# A nanobody against a Chlorobium phaeobacteroides ribosomal subunit interface protein

Target sequence: MIANRNNELNQYAEAIIRDLLDRFSERITRVEIHLSDENSDNKSGIDDKRCLIEVRLVSHQPIVSTHQAATIEQAIDGAAKIMVHTLDSTISRLDKYD

Starting nanobody: QVQLQESGGGLVQAGGSLRLSCAASGNISSKMRMGWYRQAPGKEREFVAGIYRKYTLYADSVKGRFTISRDNAKNTVYLQMNSLKPEDTAVYYCAARDYYRDVSYWGQGTQVTVSS

Folding the sequences together gives this model.
Amino acid sequence: MIANRNNELNQYAEAIIRDLLDRFSERITRVEIHLSDENSDNKSGIDDKRCLIEVRLVSHQPIVSTHQAATIEQAIDGAAKIMVHTLDSTISRLDKYD
Amino acid sequence: QVQLQESGGGLVQAGGSLRLSCAASGNISSKMRMGWYRQAPGKEREFVAGIYRKYTLYADSVKGRFTISRDNAKNTVYLQMNSLKPEDTAVYYCAARDYYRDVSYWGQGTQVTVSS
Repeated sequence: MIANRNNELNQYAEAIIRDLLDRFSERITRVEIHLSDENSDNKSGIDDKRCLIEVRLVSHQPIVSTHQAATIEQAIDGAAKIMVHTLDSTISRLDKYD
Repeated sequence: QVQLQESGGGLVQAGGSLRLSCAASGNISSKMRMGWYRQAPGKEREFVAGIYRKYTLYADSVKGRFTISRDNAKNTVYLQMNSLKPEDTAVYYCAARDYYRDVSYWGQGTQVTVSS
């Protein structure tokens, strides 16, 4: 993502998400975050911001979370919450075999 | 528990400046996202500015005019509002987000009124 306006938003979101995922860092090989406006043509749309998080893990398929909301802050919050919940479940299961 | 107390609101002429403060008390963490939201009469509450660590984010309508900053020693977040316009008239709310506990905290709000 190269747009100047999106650089501040991406850095802000990455800082929040990176900190939230830090306790999983031994299992994570890559984190990607994508932010978008899904309903630019619909002026009355109520959930037109989207956050998608992709996490790549050691010895497991990638995990993806997504959330759409009325504000970019809410989209980040929702996607991050889903990702943390999914990682807790997935990594707890993987650690039992180690 | 976190408690948030806003101050610094008031009446100001268009083109003027105000500085809002949000004092946080309780089990506050440097890893909480802090932010400002506002609500004008008859409108939905909207995002104004956020700060997480050294990173900041602004609504387009305030970018270049408003600055969010944080004093971790005082557990206080500031919103410096310059070049105020009548459309900035609203109740301004401070918010803290604890992503780990999935909890948000809100202040009581402070009124900002910008006269033309």

The site on this ribosomal subunit interface protein was helical. One stretch offered Leu9, Tyr12, Ala15, Ile16 and Leu20 for packing, bordered by Glu8, Gln11 and Asp19, while another supplied Glu73, Asp77 and Lys81. The nanobody started with CDR2 against the first stretch and with charged residues from CDR1 and CDR3 facing the second.

Residues are numbered sequentially along each chain, with no antibody scheme. All structures and effects on binding are computational predictions, not measurements.

## 1. R33E

With R33E, predicted engagement of the target waned sharply. The binder's Arg33, in CDR1, had packed against target Tyr12 and Glu73 and formed salt bridges with Glu73 and Asp77. The mutant could not be placed reliably, plausibly because glutamate would repel both acids.

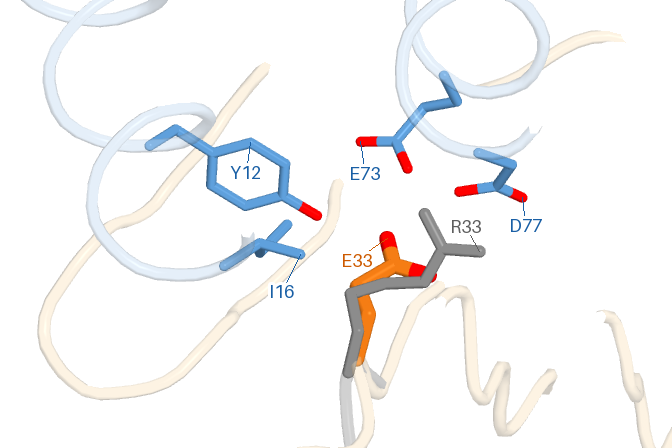
R33E overlaid on the earlier pose near target Tyr12, Glu73 and Asp77, with the old side chain gray, the new one orange and target residues blue. Only one of the repeated predictions is pictured each time, with dashes for its possible hydrogen bonds; the text counts only contacts that most of the models share.

## 2. Y52D

Next came Y52D, which badly hurt predicted binding. In CDR2, Tyr52 had lain across target Tyr12, Ala15, Ile16 and Asp19, hydrogen bonding to the last. Aspartate kept only the Ala15 and Ile16 packing and put a negative charge beside Asp19. A new salt bridge from binder Lys31 to target Asp22 apparently could not compensate.

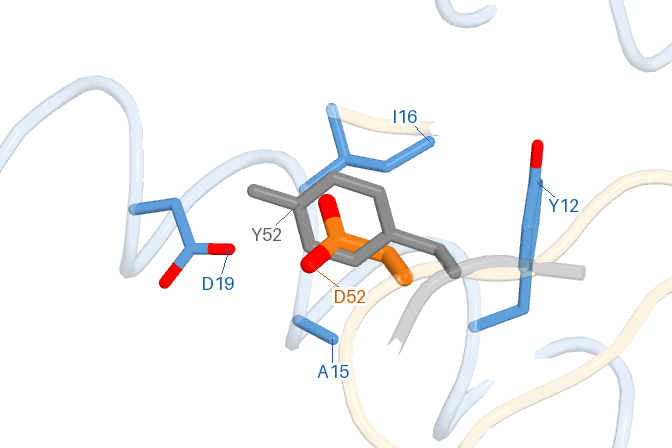
Y52D with target Tyr12, Ala15, Ile16 and Asp19.

## 3. R33G, T56R and L57Y

With R33G, T56R and L57Y together, predicted binding went down steeply. The nanobody shifted pose, and its Gly33 had no side chain to pair with the target's acids. In CDR2, Arg56 found no lasting partner, while Tyr57 met target Gln11 and Tyr12 where leucine had met Leu9 and Tyr12. Losing the arginine was a likely contributor, though the swaps were not separated.

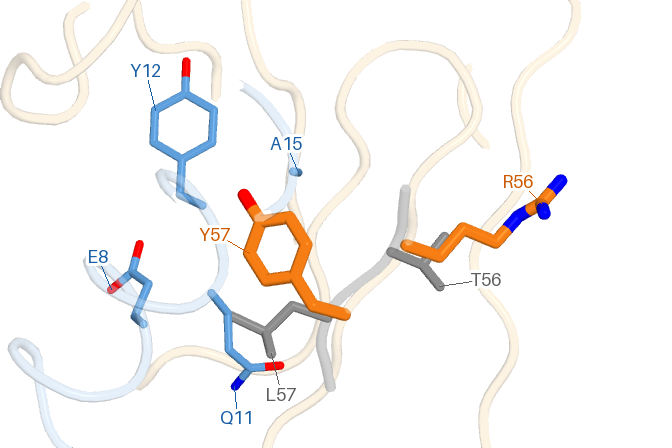
L57Y and T56R near target Glu8, Gln11, Tyr12 and Ala15, with the old binder overlaid on the new pose.

## 4. Y99Q

Bearing Y99Q, the binder was predicted to bind more strongly. Its CDR3 Tyr99 had touched target Ile16, Leu20 and Asp77, with a hydrogen bond to Asp77. Glutamine kept Leu20 and hydrogen bonded to the Ile16 backbone instead.

Elsewhere, binder Arg33 reached Ile16, Leu57 packed against target Glu8, and the Tyr58 backbone hydrogen bonded to Glu8. The slimmer side chain may have let the whole interface settle. This mutant became the best design so far.

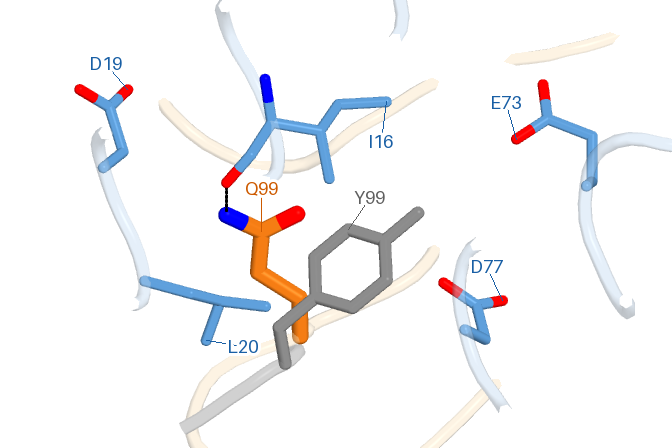
Y99Q with target Ile16, Asp19, Leu20, Glu73 and Asp77.

## 5. Y52A, R53P and R97L

Under Y52A, R53P and R97L, modelled engagement fell drastically. These swaps removed the binder's broad aromatic contact and two salt bridges, from CDR2 Arg53 to target Asp19 and from CDR3 Arg97 to target Asp77. No dependable pose emerged, and the damage could not be pinned on one swap.

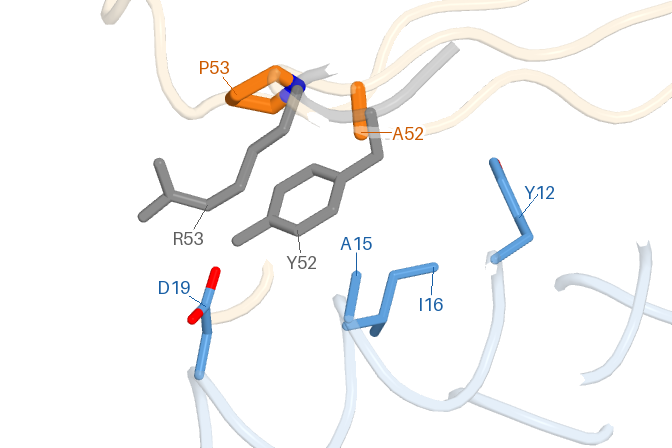
Y52A and R53P overlaid on the earlier pose near target Tyr12, Ala15, Ile16 and Asp19.

## 6. R33E

R33E, now made alongside binder Gln99, greatly hurt predicted binding. Glutamate packed against and hydrogen bonded to target Tyr12, but the salt bridges to Glu73 and Asp77 were gone. So were the new hydrogen bonds from binder Tyr58 and Gln99. A polar contact seemed a poor substitute for positive charge here.

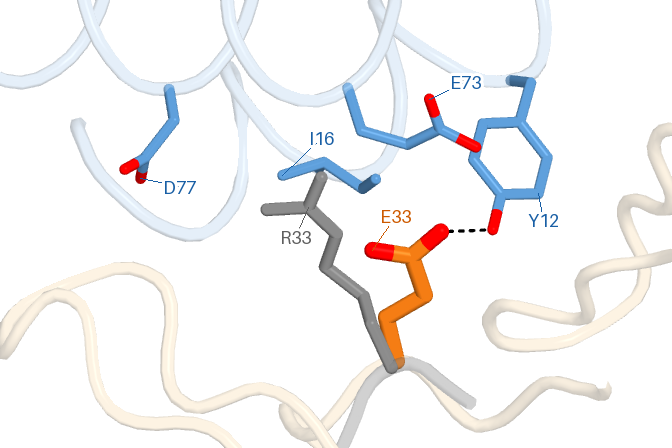
R33E with target Tyr12, Ile16, Glu73 and Asp77.

## 7. I51N, R53W and R97I

On making I51N, R53W and R97I, computed binding went down. Binder position 51, in CDR2, only grazed target Tyr12 before and after. Trp53 and Ile97 held no persistent contacts where the arginines had paired with target Asp19 and Asp77. Those lost pairs were the likeliest cause, even though binder Lys31 picked up Asp19.

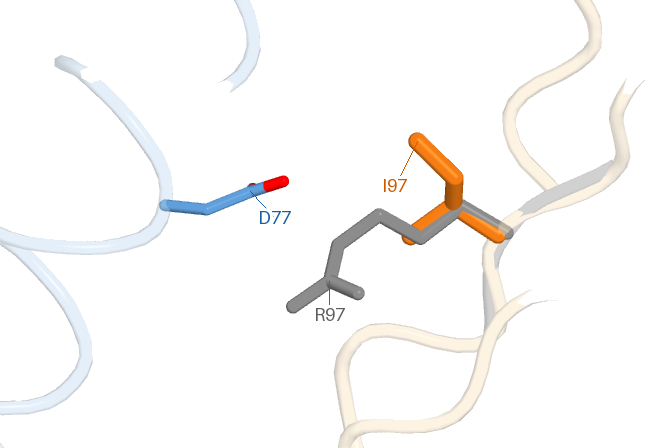
R97I with target Asp77.

## 8. G50L, I51L and Y55R

Carrying G50L, I51L and Y55R in CDR2, the binder was expected to hold the target more tightly. Its Leu50 packed against target Tyr12 and Glu73, which glycine had scarcely reached, while Leu51 remained peripheral. Arg55 kept the tyrosine's packing on target Gln11 and Tyr12, gave up Ala15 and added a hydrogen bond to Gln11.

Some contacts lapsed, including that of framework Phe47 with target Glu73. Filling the space beside Tyr12 was a plausible benefit, but no swap was tested alone. All three were kept in the best design so far.

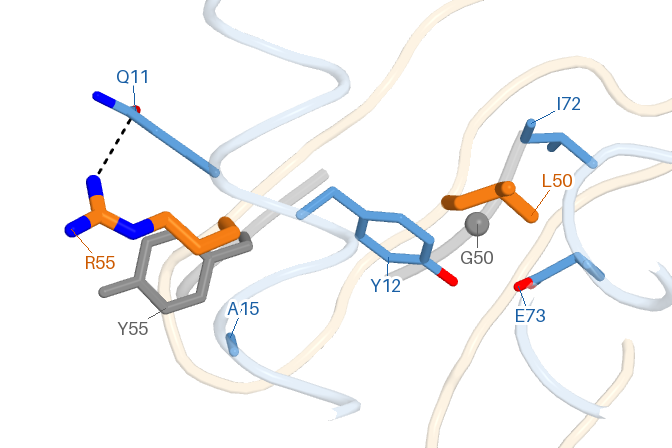
Y55R and G50L with target Gln11, Tyr12, Ala15, Ile72 and Glu73.

## 9. Y52M, L57R and Y58G

With Y52M, L57R and Y58G, predicted engagement weakened greatly. In an altered pose, binder Met52 retained only target Asp19. Arg57 left the leucine's place against target Glu8, Leu9 and Tyr12 and formed salt bridges with Asp19 and Asp22. Binder position 58 had no consistent contact either way. New charge pairs apparently did not replace the original CDR2 packing.

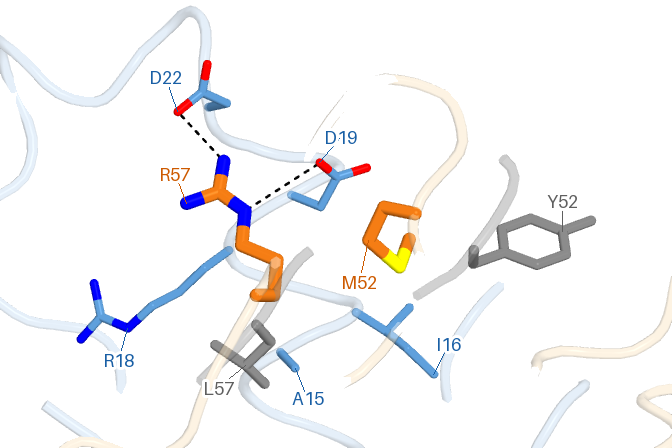
L57R and Y52M near target Ala15, Ile16, Asp19 and Asp22, with the old binder overlaid on the new pose.

## 10. R55F

Then came R55F, which made little difference to predicted binding. Phenylalanine lost the hydrogen bond to target Gln11 and the Tyr12 contact, but packed against Gln11 and Ala15. Neither the charge nor the hydrogen bond looked essential. The binder kept Arg55.

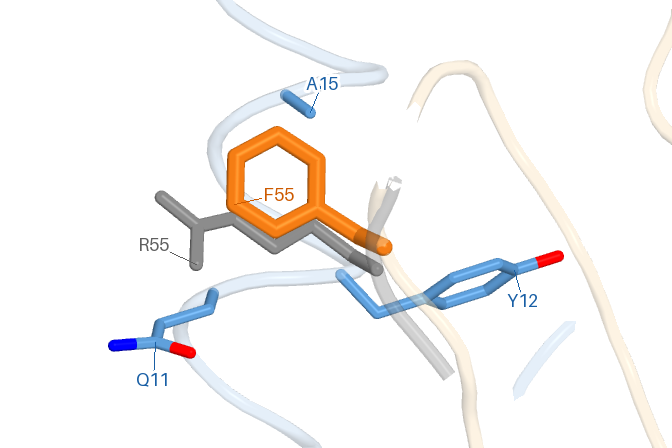
R55F with target Gln11, Tyr12 and Ala15.

## 11. Y52I, R53N and Y58N

With Y52I, R53N and Y58N, modelled binding dropped. The pose changed, and binder Ile52 covered target Ala15, Ile16 and Asp19 but missed Tyr12 and offered no hydrogen bond. Asn53 merely brushed Asp19, and Asn58 stayed disengaged. Losing both polar links to Asp19 may have mattered.

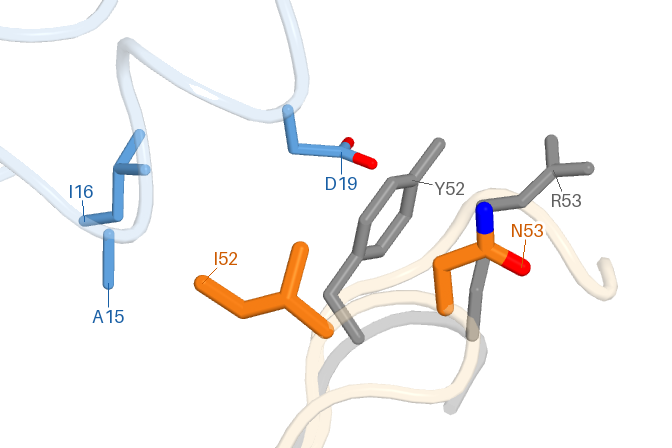
Y52I and R53N near target Ala15, Ile16 and Asp19, with the old binder overlaid on the new pose.

## 12. R33Q, R53F and R97S

Bearing R33Q, R53F and R97S, the nanobody was predicted to bind far less strongly. No credible pose was found. All three arginines that had paired with target Asp19, Glu73 and Asp77 became neutral, which suggested a collective need for positive charge.

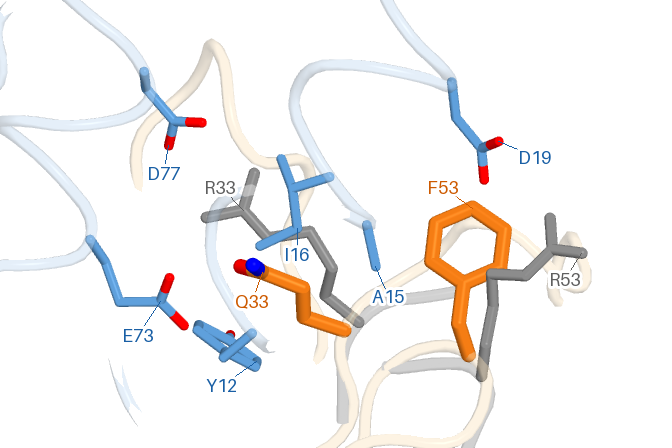
R33Q and R53F overlaid on the earlier pose near target Tyr12, Asp19, Glu73 and Asp77.

## 13. Y100Q

With Y100Q, computed engagement waned dramatically. In CDR3, Tyr100 had packed against target Leu20 and hydrogen bonded to the Asp19 backbone. Glutamine kept the packing but lost the bond, perhaps lacking the ring's reach and rigidity. The same chemical swap had been favored one position earlier, so these neighboring tyrosines seemed to do different jobs.

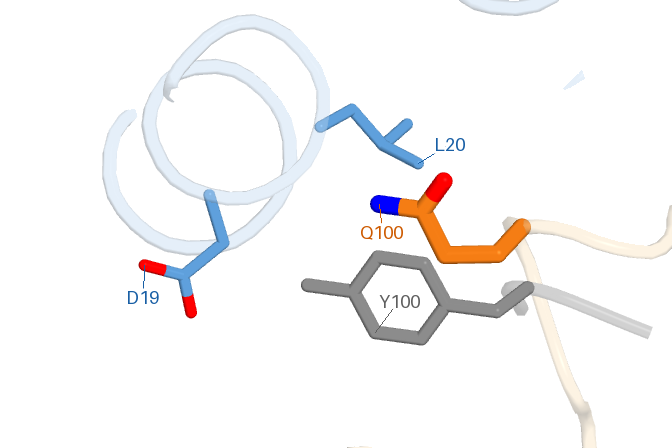
Y100Q with target Asp19 and Leu20.

## 14. R55K

R55K left predicted binding essentially unchanged. Lysine packed only against target Gln11, without the arginine's hydrogen bond or Tyr12 contact. Gln11 packing was the one contact shared by arginine, lysine and phenylalanine, consistent with a tolerant position. Arg55 again stayed in the binder.

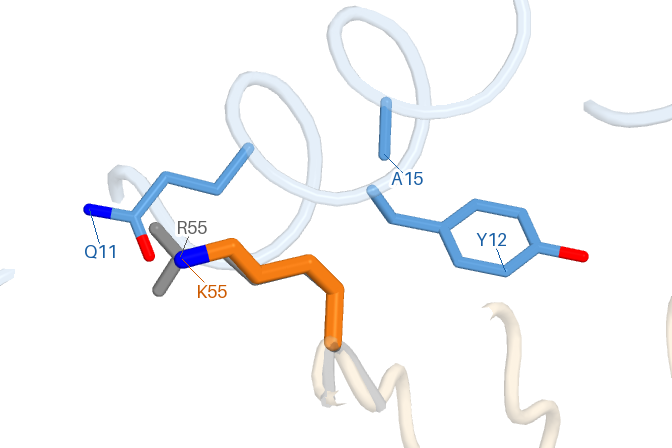
R55K with target Gln11, Tyr12 and Ala15.

## 15. L50G, Q99Y and R101T

With L50G, Q99Y and R101T, expected binding went down a long way. Binder Gly50 gave up the packing against target Tyr12 and Glu73. Tyr99 returned to target Ile16 and Asp77, while binder Arg33 lost Ile16. CDR3 position 101 had no stable contact in either form. The result fit a role for the binder's Leu50 and Gln99, though an indirect effect of R101T remained possible.

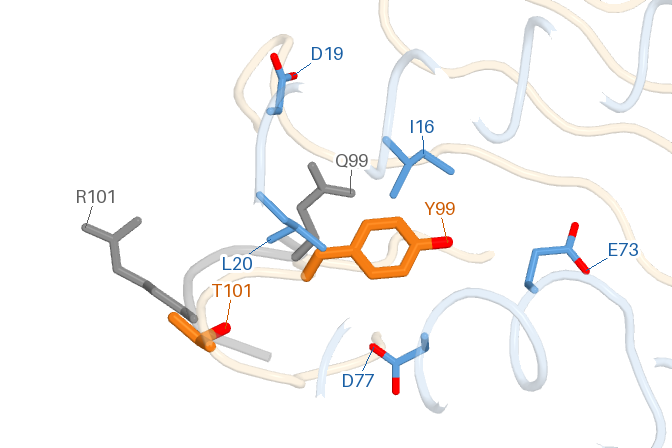
Q99Y and R101T with target Ile16, Asp19, Leu20, Glu73 and Asp77.

## 16. R53Y, R55S and L57D

Combining R53Y, R55S and L57D severely reduced predicted engagement. The mutant had no trustworthy pose. The swaps removed the salt bridge to target Asp19, shortened the side chain facing Gln11 and put an acid where leucine had touched Glu8, Leu9 and Tyr12. Repulsion from Glu8 may have compounded the lost contacts.

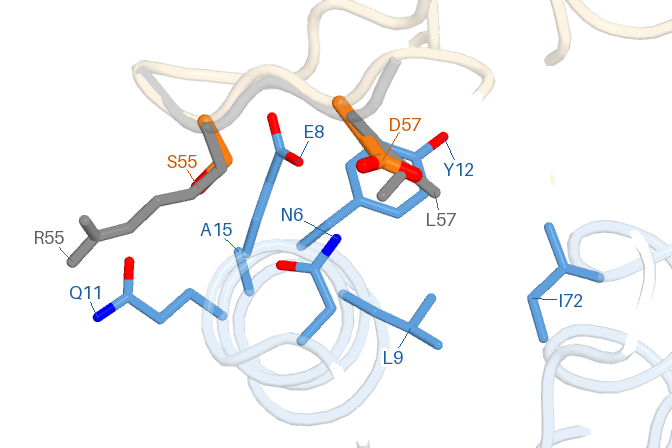
L57D and R55S overlaid on the earlier pose near target Glu8, Leu9, Gln11 and Tyr12.

## 17. R33Y

R33Y did great harm to predicted binding. Tyrosine could not reproduce the salt bridges to target Glu73 and Asp77, and the pose was left uncertain. Since even a neutral replacement fared badly, repulsion alone seemed insufficient to explain this position: the arginine itself appeared important.

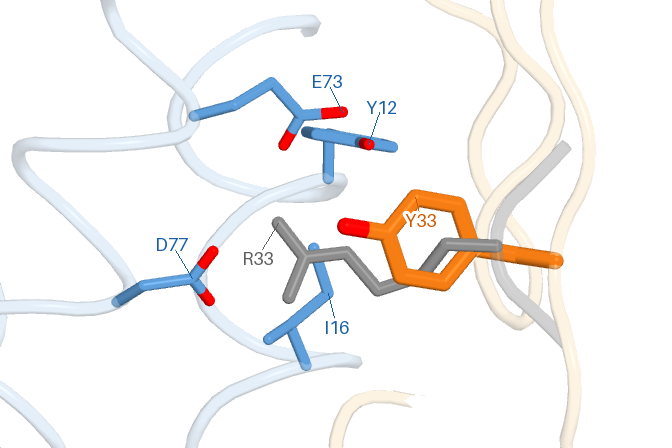
R33Y overlaid on the earlier pose near target Tyr12, Ile16, Glu73 and Asp77.

## The final design

The best design overall was mutant 8, carrying G50L, I51L, Y55R and Y99Q. It was predicted to bind far better than the starting nanobody, with a confidently modelled interface.

Final sequence: QVQLQESGGGLVQAGGSLRLSCAASGNISSKMRMGWYRQAPGKEREFVALLYRKRTLYADSVKGRFTISRDNAKNTVYLQMNSLKPEDTAVYYCAARDQYRDVSYWGQGTQVTVSS

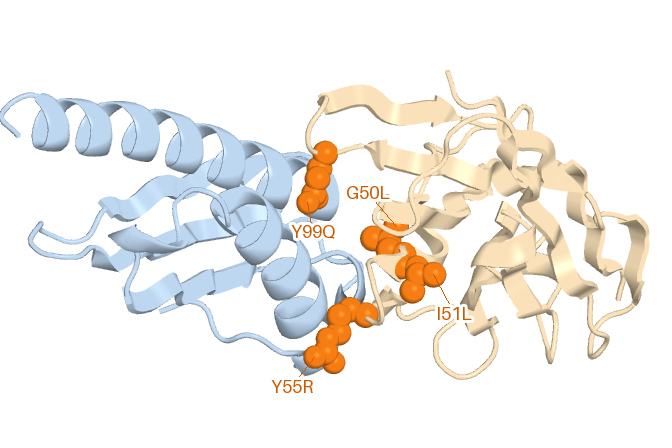
The final complex, with the target pale blue, the binder pale orange and the side chains that differ from the start as orange spheres.

## What this target wants

The predictions favored positive charge against the target's acids, most clearly binder Arg33 facing Glu73 and Asp77. Binder Arg53 and Arg97 paired with target Asp19 and Asp77, though they were only ever changed alongside other residues.

They also favored close packing along the target's Tyr12 to Leu20 stretch. Binder Tyr52 and Tyr100 each combined packing with a hydrogen bond to target Asp19, while glutamine suited binder position 99 better than tyrosine. Leucines at binder positions 50 and 57 met target Tyr12, with support only from combined swaps. Binder position 55 accepted arginine, lysine or phenylalanine.

The changes to avoid, by these predictions, were acids beside the target's acids, stripping away the salt-bridging arginines, and shrinking the binder's tyrosines at 52 and 100.